# An antibody Fv against a DUF4313 protein, variant by variant

The target was a bacterial DUF4313 domain-containing protein, possibly a single domain of it. Its binding site spanned strands and loops rich in acidic and aromatic side chains.

Target sequence: MYYELQPLRIQAGWKVEYNNFSEYDIDEHGESDIHELNEDLLRLYNEKENLIIDLGWYPAYDANGNYILELFKNNEWGSPLERIISKSKTKIVNDIEKWVCYGFLEKYL

Starting heavy and light variable domains: VH: QVQLVQSGAEVKKPGASVKVSCKAFGYTFTDSIMHWVRQAPGQGLEWVGWIVAKNGITRYAQKFQGRVTMTRDTSISTAYMELSRLRSDDTAVYYCARDDLILRKSGLDYWGQGTMVTVSS VL: DIQMTQSPSSVSASVGDRVTIACQASQSSWFRENWYQQRPGKAPQLLIYKASTLQSGVPSRFSGSGSGTDFTLTINSLQPEDFATYYCQQLFQGIATFGGGTKLEIK

This is the structural model for those sequences.
């Protein structure tokens, strides 16, 4: 494996369901390892609040794709509370670390 | 209108190679991943691997690593699977199946008719 | 590394019956689970994707449910054309894994 997992500041109360979100960044490393970017990058679950943070890259394995980051409550997959579409890994990391915080989530609790 | 048409049946001896083709009709070939799945007589479905039509990136099941090569020709919307060093337990029907990256189904929504590969001495 | 355990391996049932088929994954993909029907001598056909969404043209008597590791396919009011083999499948981290299959036979 050429890439370690992306370090993330995850607050207490969140369980990692799976994590394949590596330090690979298409803007830094180019397209040769684009297989690192698929639909199943990260899923975080907050049992107390029944919240899910979901991250994937769409279309999978396509350099012209984007990260899609979504926040769901109560398994309502058709109605995300938040949805970010971005090619920027830096923005996605920042938004994940923002979304796990009580101060951000308060409006949905 | 989506259709996947595979090459005809093959009879091979142990140690040989086989190359199966799968021609796509009715959709944008480069918007998909082509999977290959085989089924031995009387047995279940076994995933062999996939190829991204747009850029040729492949992923193979561990069992086939080193013996399988998947390629494609985007000018004729055709995917290929080549299996080398054949042995009798490679006797199976080999299917191609589409994974459409735009619709985001995460499922194999259209299948070829299958290609019987028989390996016998 | 992902394993799909499908049960039962076979079911005998009559036209009009309700049948439930179960599938358990060794690792959670949450909802990336699919169901296929294969009639004798034919290629498989997609029935259900993302655990519960019917593929276009699939009759409403078919339904899927579940998430995480536990998934079910239900066929309400069996018809003669439903006697086939059914496979679950998970696509996760670029790897596709099929269950062992369930053969549905006429009683």

All structures and outcomes described here were computational estimates, not measurements. Numbering is sequential along each chain. Binder residues are labelled heavy or light, and all others belong to the target.

In the starting design, heavy I33, W50, V52 and N55 gathered around target Y61, while heavy K54 paired with target D62. Light W30 and F31 lay against target R43 and W77, and light R32 formed salt bridges with target E39 and D40. Each variant was compared with the working design, the best one up to that point.

## Heavy CDR3 and its acidic neighbours

Grafting heavy R104W onto the starting design loosened its predicted grip. The arginine had rested against target Y58, though near the like charge of R83. Tryptophan removed that charge but may have been too bulky. The variant could not be placed reliably on the target, so this explanation remained tentative, and arginine stayed.

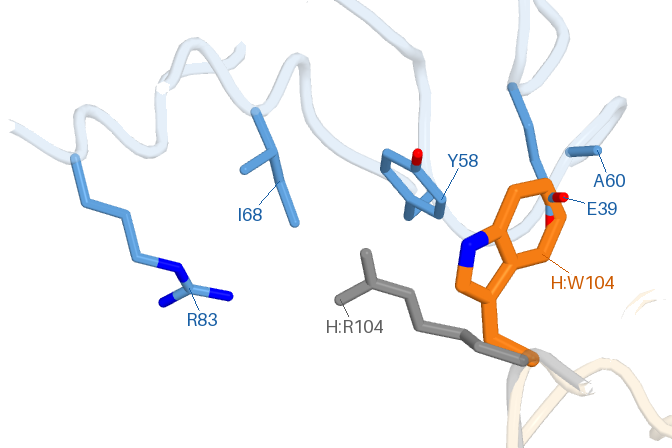
Heavy R104W laid onto the earlier design's pose near target Y58 and R83, with the old side chain gray, the new one orange and target residues blue. Here and below, any dashes link polar atoms that lie close in one sampled model; the discussion ignores those that don't recur across predictions.

The predicted binding call for heavy D99Y was a large gain. Aspartate had made no steady contact, whereas tyrosine lay against target E39 and hydrogen-bonded to it. Heavy S106 lost its hydrogen bond to that glutamate and light R32 its salt bridge, while heavy L101 gained contact with target A60. Replacing a negative charge with a longer, neutral hydrogen-bond donor plausibly suited this acidic loop. The variant became the working design.

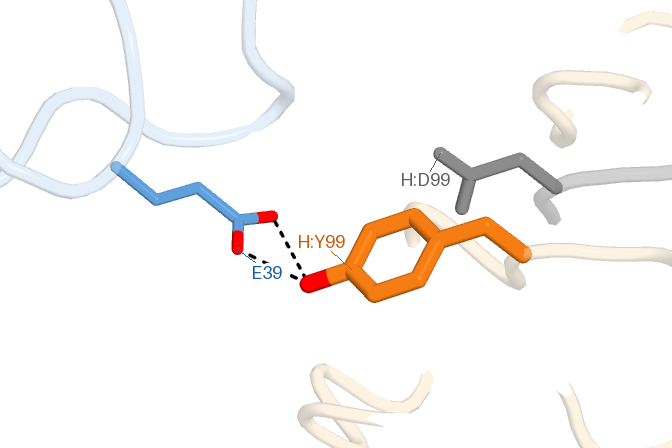
Heavy D99Y beside target E39.

With heavy K54I and heavy Y99L made together, the antibody was expected to bind far worse. The lysine's salt bridge to target D62 and the tyrosine's hold on E39 both vanished, and neither aliphatic replacement found a lasting partner. Either loss could have mattered, and the pair was dropped.

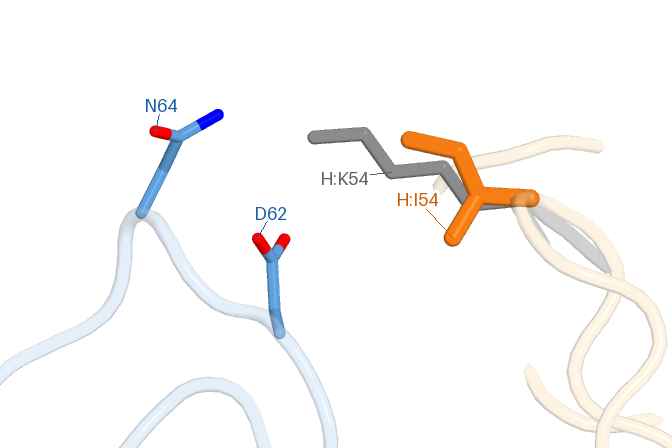
Heavy K54I near target D62 and N64.

## The Y61 loop and light CDR1

The heavy I33L variant showed essentially unchanged predicted binding. Isoleucine in CDR1 had touched target Y61, and leucine no longer did so consistently. New contacts elsewhere, including heavy I102 with target P59 and light Q93 with target N38, may have compensated. Isoleucine was retained.

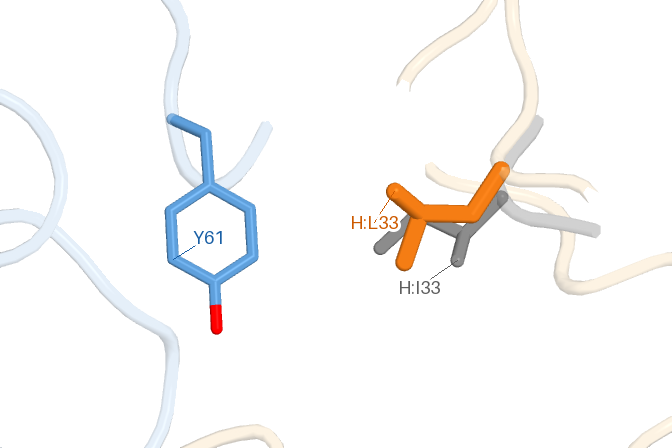
Heavy I33L beside target Y61.

Heavy Y99N with light S28F was predicted to render the antibody less potent at binding. Asparagine, though polar, was probably too short to maintain the tyrosine's bond to target E39. The light-chain serine had only grazed target E17 and Y18, and phenylalanine merely brushed E17. The lost tyrosine seemed the likelier cause, but was not tested alone here. Neither substitution was kept.

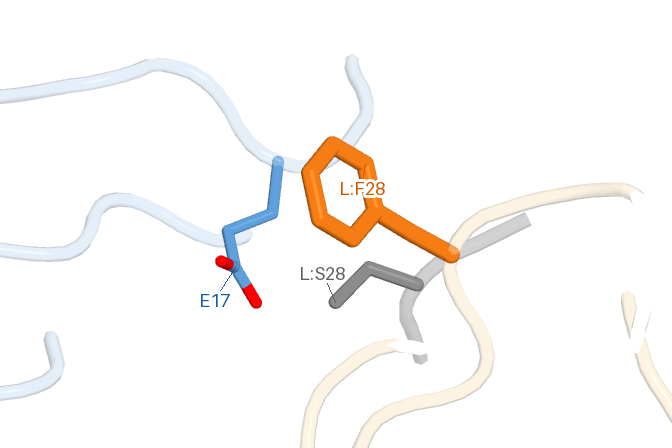
Light S28F beside target E17.

The next substitution was light F31Y, and the computed outcome was no appreciable change. Both rings lay against target W77, suggesting that the added hydroxyl was tolerated but offered little. Light Q27 lost its hydrogen bond to the target E17 backbone without evident cost. Phenylalanine stayed.

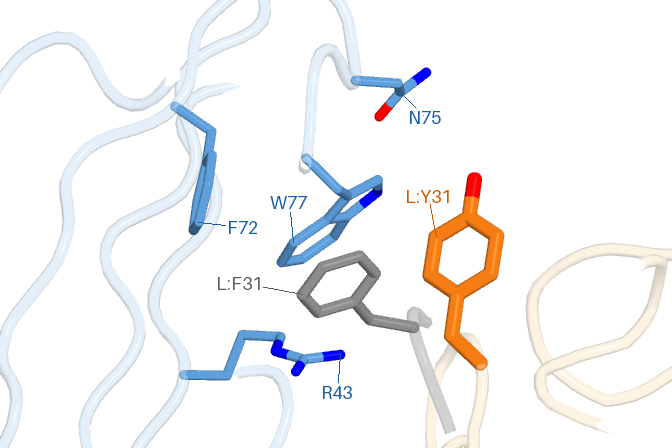
Light F31Y among target R43, F72, N75 and W77.

Introducing heavy I33F and heavy W50S greatly loosened the modelled grip. Phenylalanine kept contact with target Y61 and reached A60, but serine lost the tryptophan's contact with Y61. Removing a broad aromatic surface could have been costly, as could crowding by the new ring. The effects were not separable, and both substitutions were discarded.

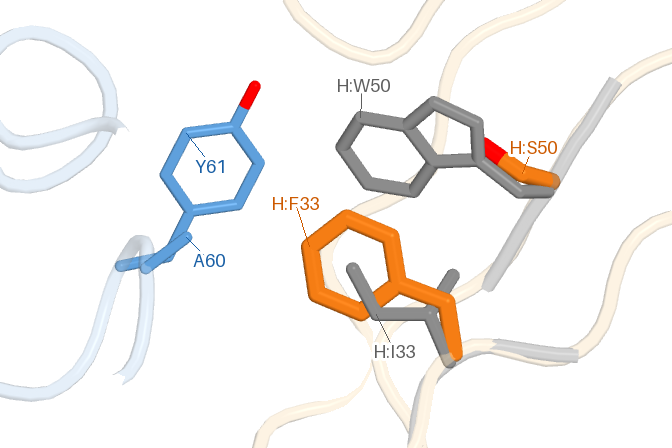
Heavy I33F and W50S beside target A60 and Y61.

## Around Y58, E39 and Y18

For heavy R104T with light S29A, the computed call was a gain. Threonine preserved contact with target Y58, and alanine, like serine, only skimmed Y18. Nearby, heavy K105 settled against target E39 and bonded to it through its own backbone, while light R32 no longer sat near the like charge of target R43. Smaller side chains may have let the loops settle better, though neither substitution could be credited alone. Both entered the working design.

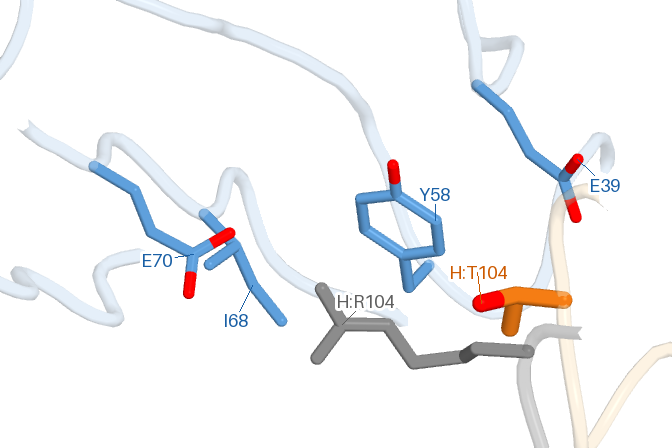
Heavy R104T among target E39, Y58, I68 and E70.

With heavy Y99H, the antibody was expected to bind worse. Histidine scarcely reached target E39, and the hydrogen bond disappeared. A polar ring was apparently insufficient without the reach of tyrosine's hydroxyl, so tyrosine remained.

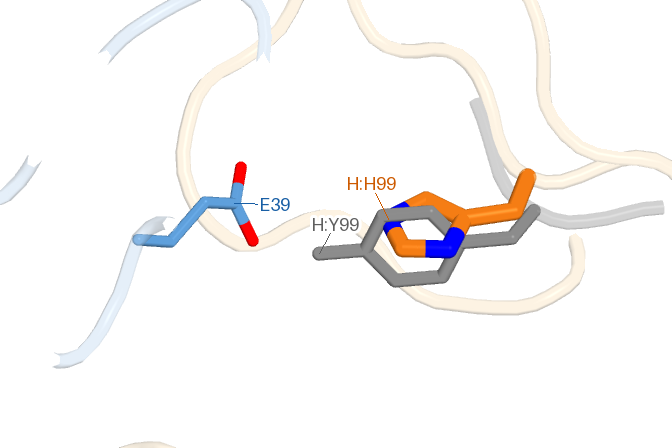
Heavy Y99H beside target E39.

The variant carrying light A29Y and light L91N showed reduced predicted binding. Tyrosine made fuller contact with target Y18 than alanine had, while asparagine lost the leucine's marginal touch on D40. These contacts did not readily explain the decline, and the pair was set aside.

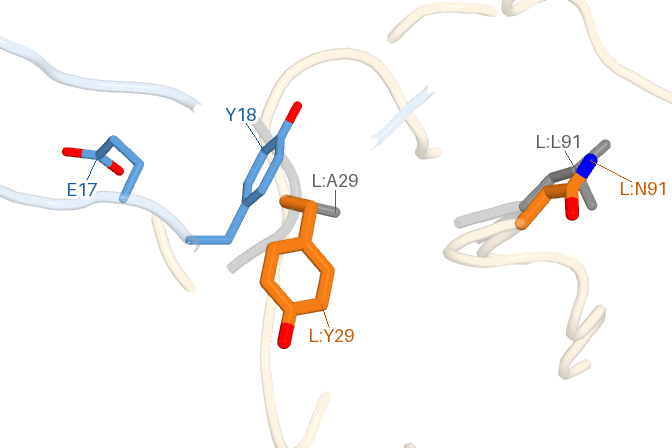
Light A29Y and L91N with target E17 and Y18.

## The heavy-chain surface around Y61

Heavy I33T was predicted to make the antibody a weaker binder. Threonine still touched target Y61, so no lost contact accounted for the result. Since leucine had been tolerated, the position may have preferred a nonpolar side chain beside the ring. Isoleucine stayed.

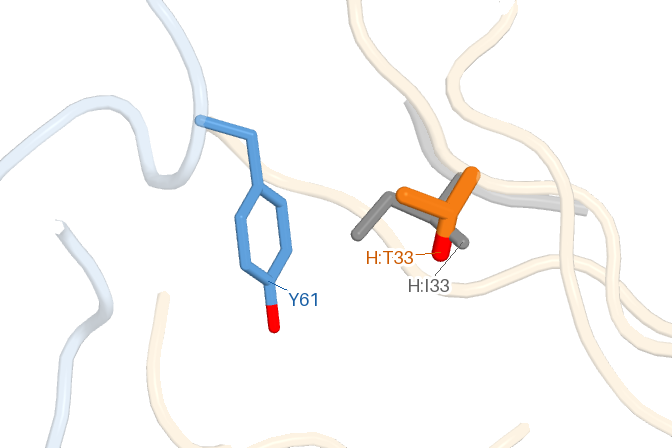
Heavy I33T beside target Y61.

Heavy W50F came next, and predicted binding stayed about the same. Phenylalanine preserved the contact with target Y61 that serine had lost, suggesting that a smaller aromatic ring sufficed. Elsewhere, light-chain contacts were gained and heavy-chain contacts lost. The working design kept tryptophan.

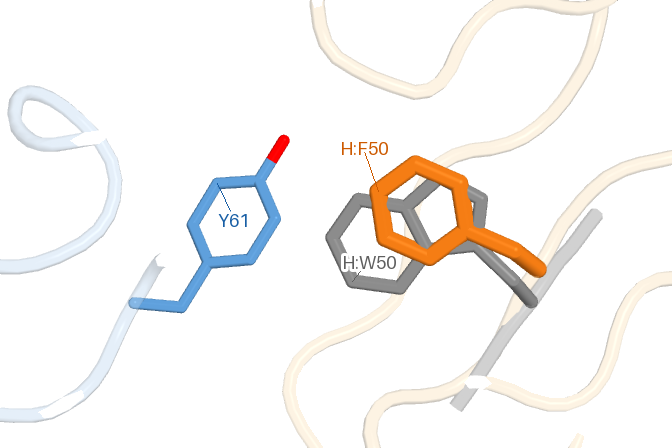
Heavy W50F beside target Y61.

Grafting heavy N55E onto the working design weakened its predicted hold. Asparagine had hydrogen-bonded to the target Y61 backbone. Glutamate lost that bond and brought a negative charge close to target D62, probably adding repulsion. It was not carried forward.

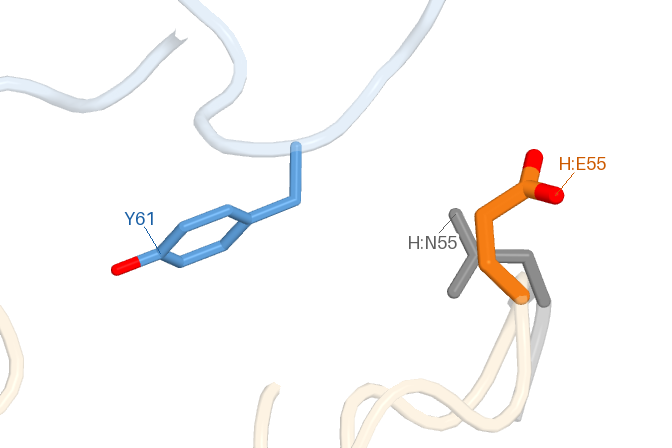
Heavy N55E beside target Y61.

## Heavy CDR2 and the light-chain loops

The predicted call for heavy I57L with light F92L was a gain. The heavy-chain leucine exchanged isoleucine's contact with target I34 for H35 and Y61, perhaps because its different branching fitted those rings better. The light-chain leucine kept phenylalanine's contacts with target Y18 and D40, and light Q27 and S28 gained hydrogen bonds to target E17. Both substitutions joined the working design, their separate contributions unknown.

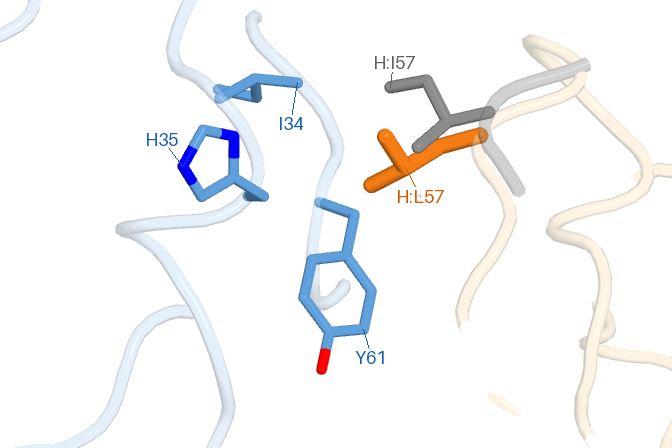
Heavy I57L among target I34, H35 and Y61.

Once light F31D was made, the antibody was expected to bind worse. Aspartate gained a salt bridge to target R43 but gave up the ring contact with W77, and neighbouring light-chain hydrogen bonds to target E17 and R43 were lost. The charge pair apparently could not repay those losses, so phenylalanine was retained.

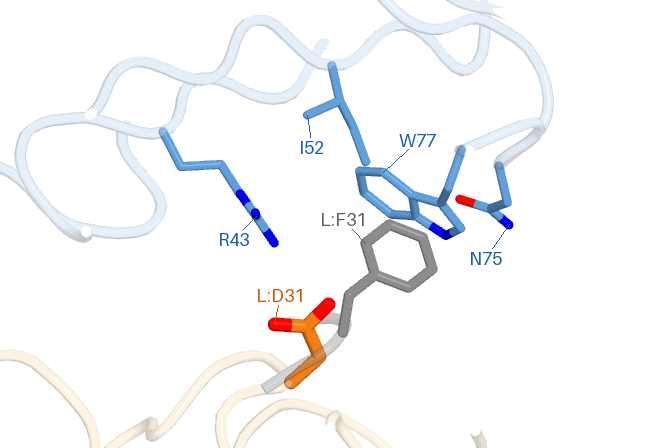
Light F31D among target R43, I52, N75 and W77.

The variant combining heavy L57R and heavy Y99F showed sharply reduced predicted binding. It yielded no trustworthy pose, leaving its contacts unknown. Phenylalanine lacked the hydroxyl that had bonded to target E39, and arginine put a long, charged side chain where leucine had met H35 and Y61. Either might have been responsible, and neither was kept.

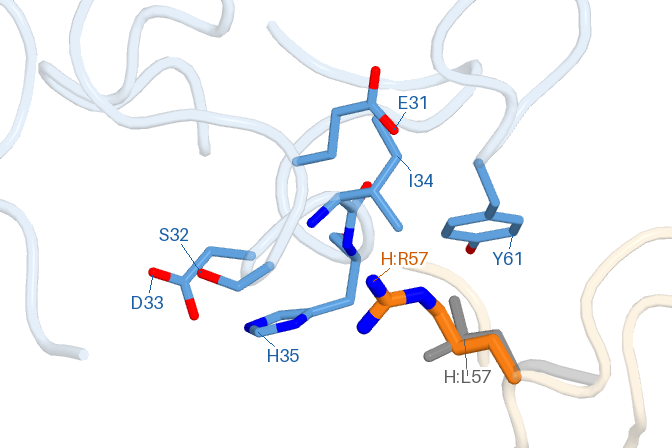
Heavy L57R laid onto the earlier design's pose near target D33, I34, H35 and Y61.

## The whole interface

The best design carried heavy I57L, D99Y and R104T with light S29A and F92L. It was predicted to bind far better than the start, and its interface was modelled with confidence.

Final sequences: VH: QVQLVQSGAEVKKPGASVKVSCKAFGYTFTDSIMHWVRQAPGQGLEWVGWIVAKNGLTRYAQKFQGRVTMTRDTSISTAYMELSRLRSDDTAVYYCARYDLILTKSGLDYWGQGTMVTVSS VL: DIQMTQSPSSVSASVGDRVTIACQASQSAWFRENWYQQRPGKAPQLLIYKASTLQSGVPSRFSGSGSGTDFTLTINSLQPEDFATYYCQQLLQGIATFGGGTKLEIK

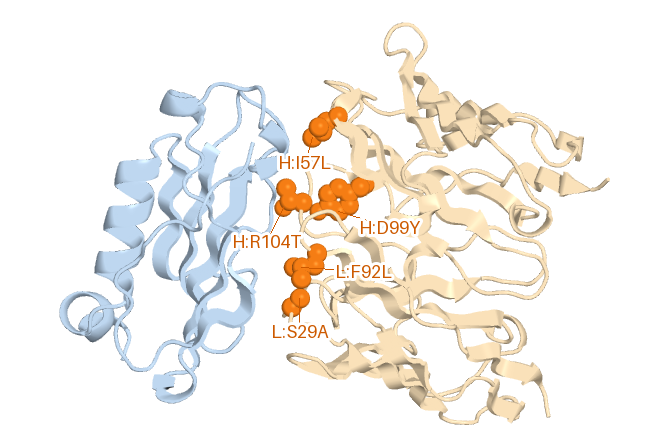
The final complex, with the target pale blue, the binder pale orange and side chains that differ from the start as orange spheres.

The predictions most clearly favored tyrosine at heavy 99, donating a hydrogen bond to target E39. Aspartate and histidine fared worse there, as did paired variants containing leucine, asparagine or phenylalanine. Around target Y61, they favored an aliphatic residue at heavy 33, an aromatic one at heavy 50 and a neutral hydrogen-bonding asparagine at heavy 55. Against target W77, they favored phenylalanine or tyrosine at light 31.

Support for lysine at heavy 54, leucine at heavy 57 and light 92, threonine at heavy 104 and alanine at light 29 came only from paired substitutions. Light W30, R32 and Q93 also engaged the target but were never varied.

The predictions disfavored acidic side chains facing target E39 or D62, tryptophan at heavy 104, and polar replacements for the nonpolar contacts with target Y61 and W77, even when a new salt bridge came in exchange.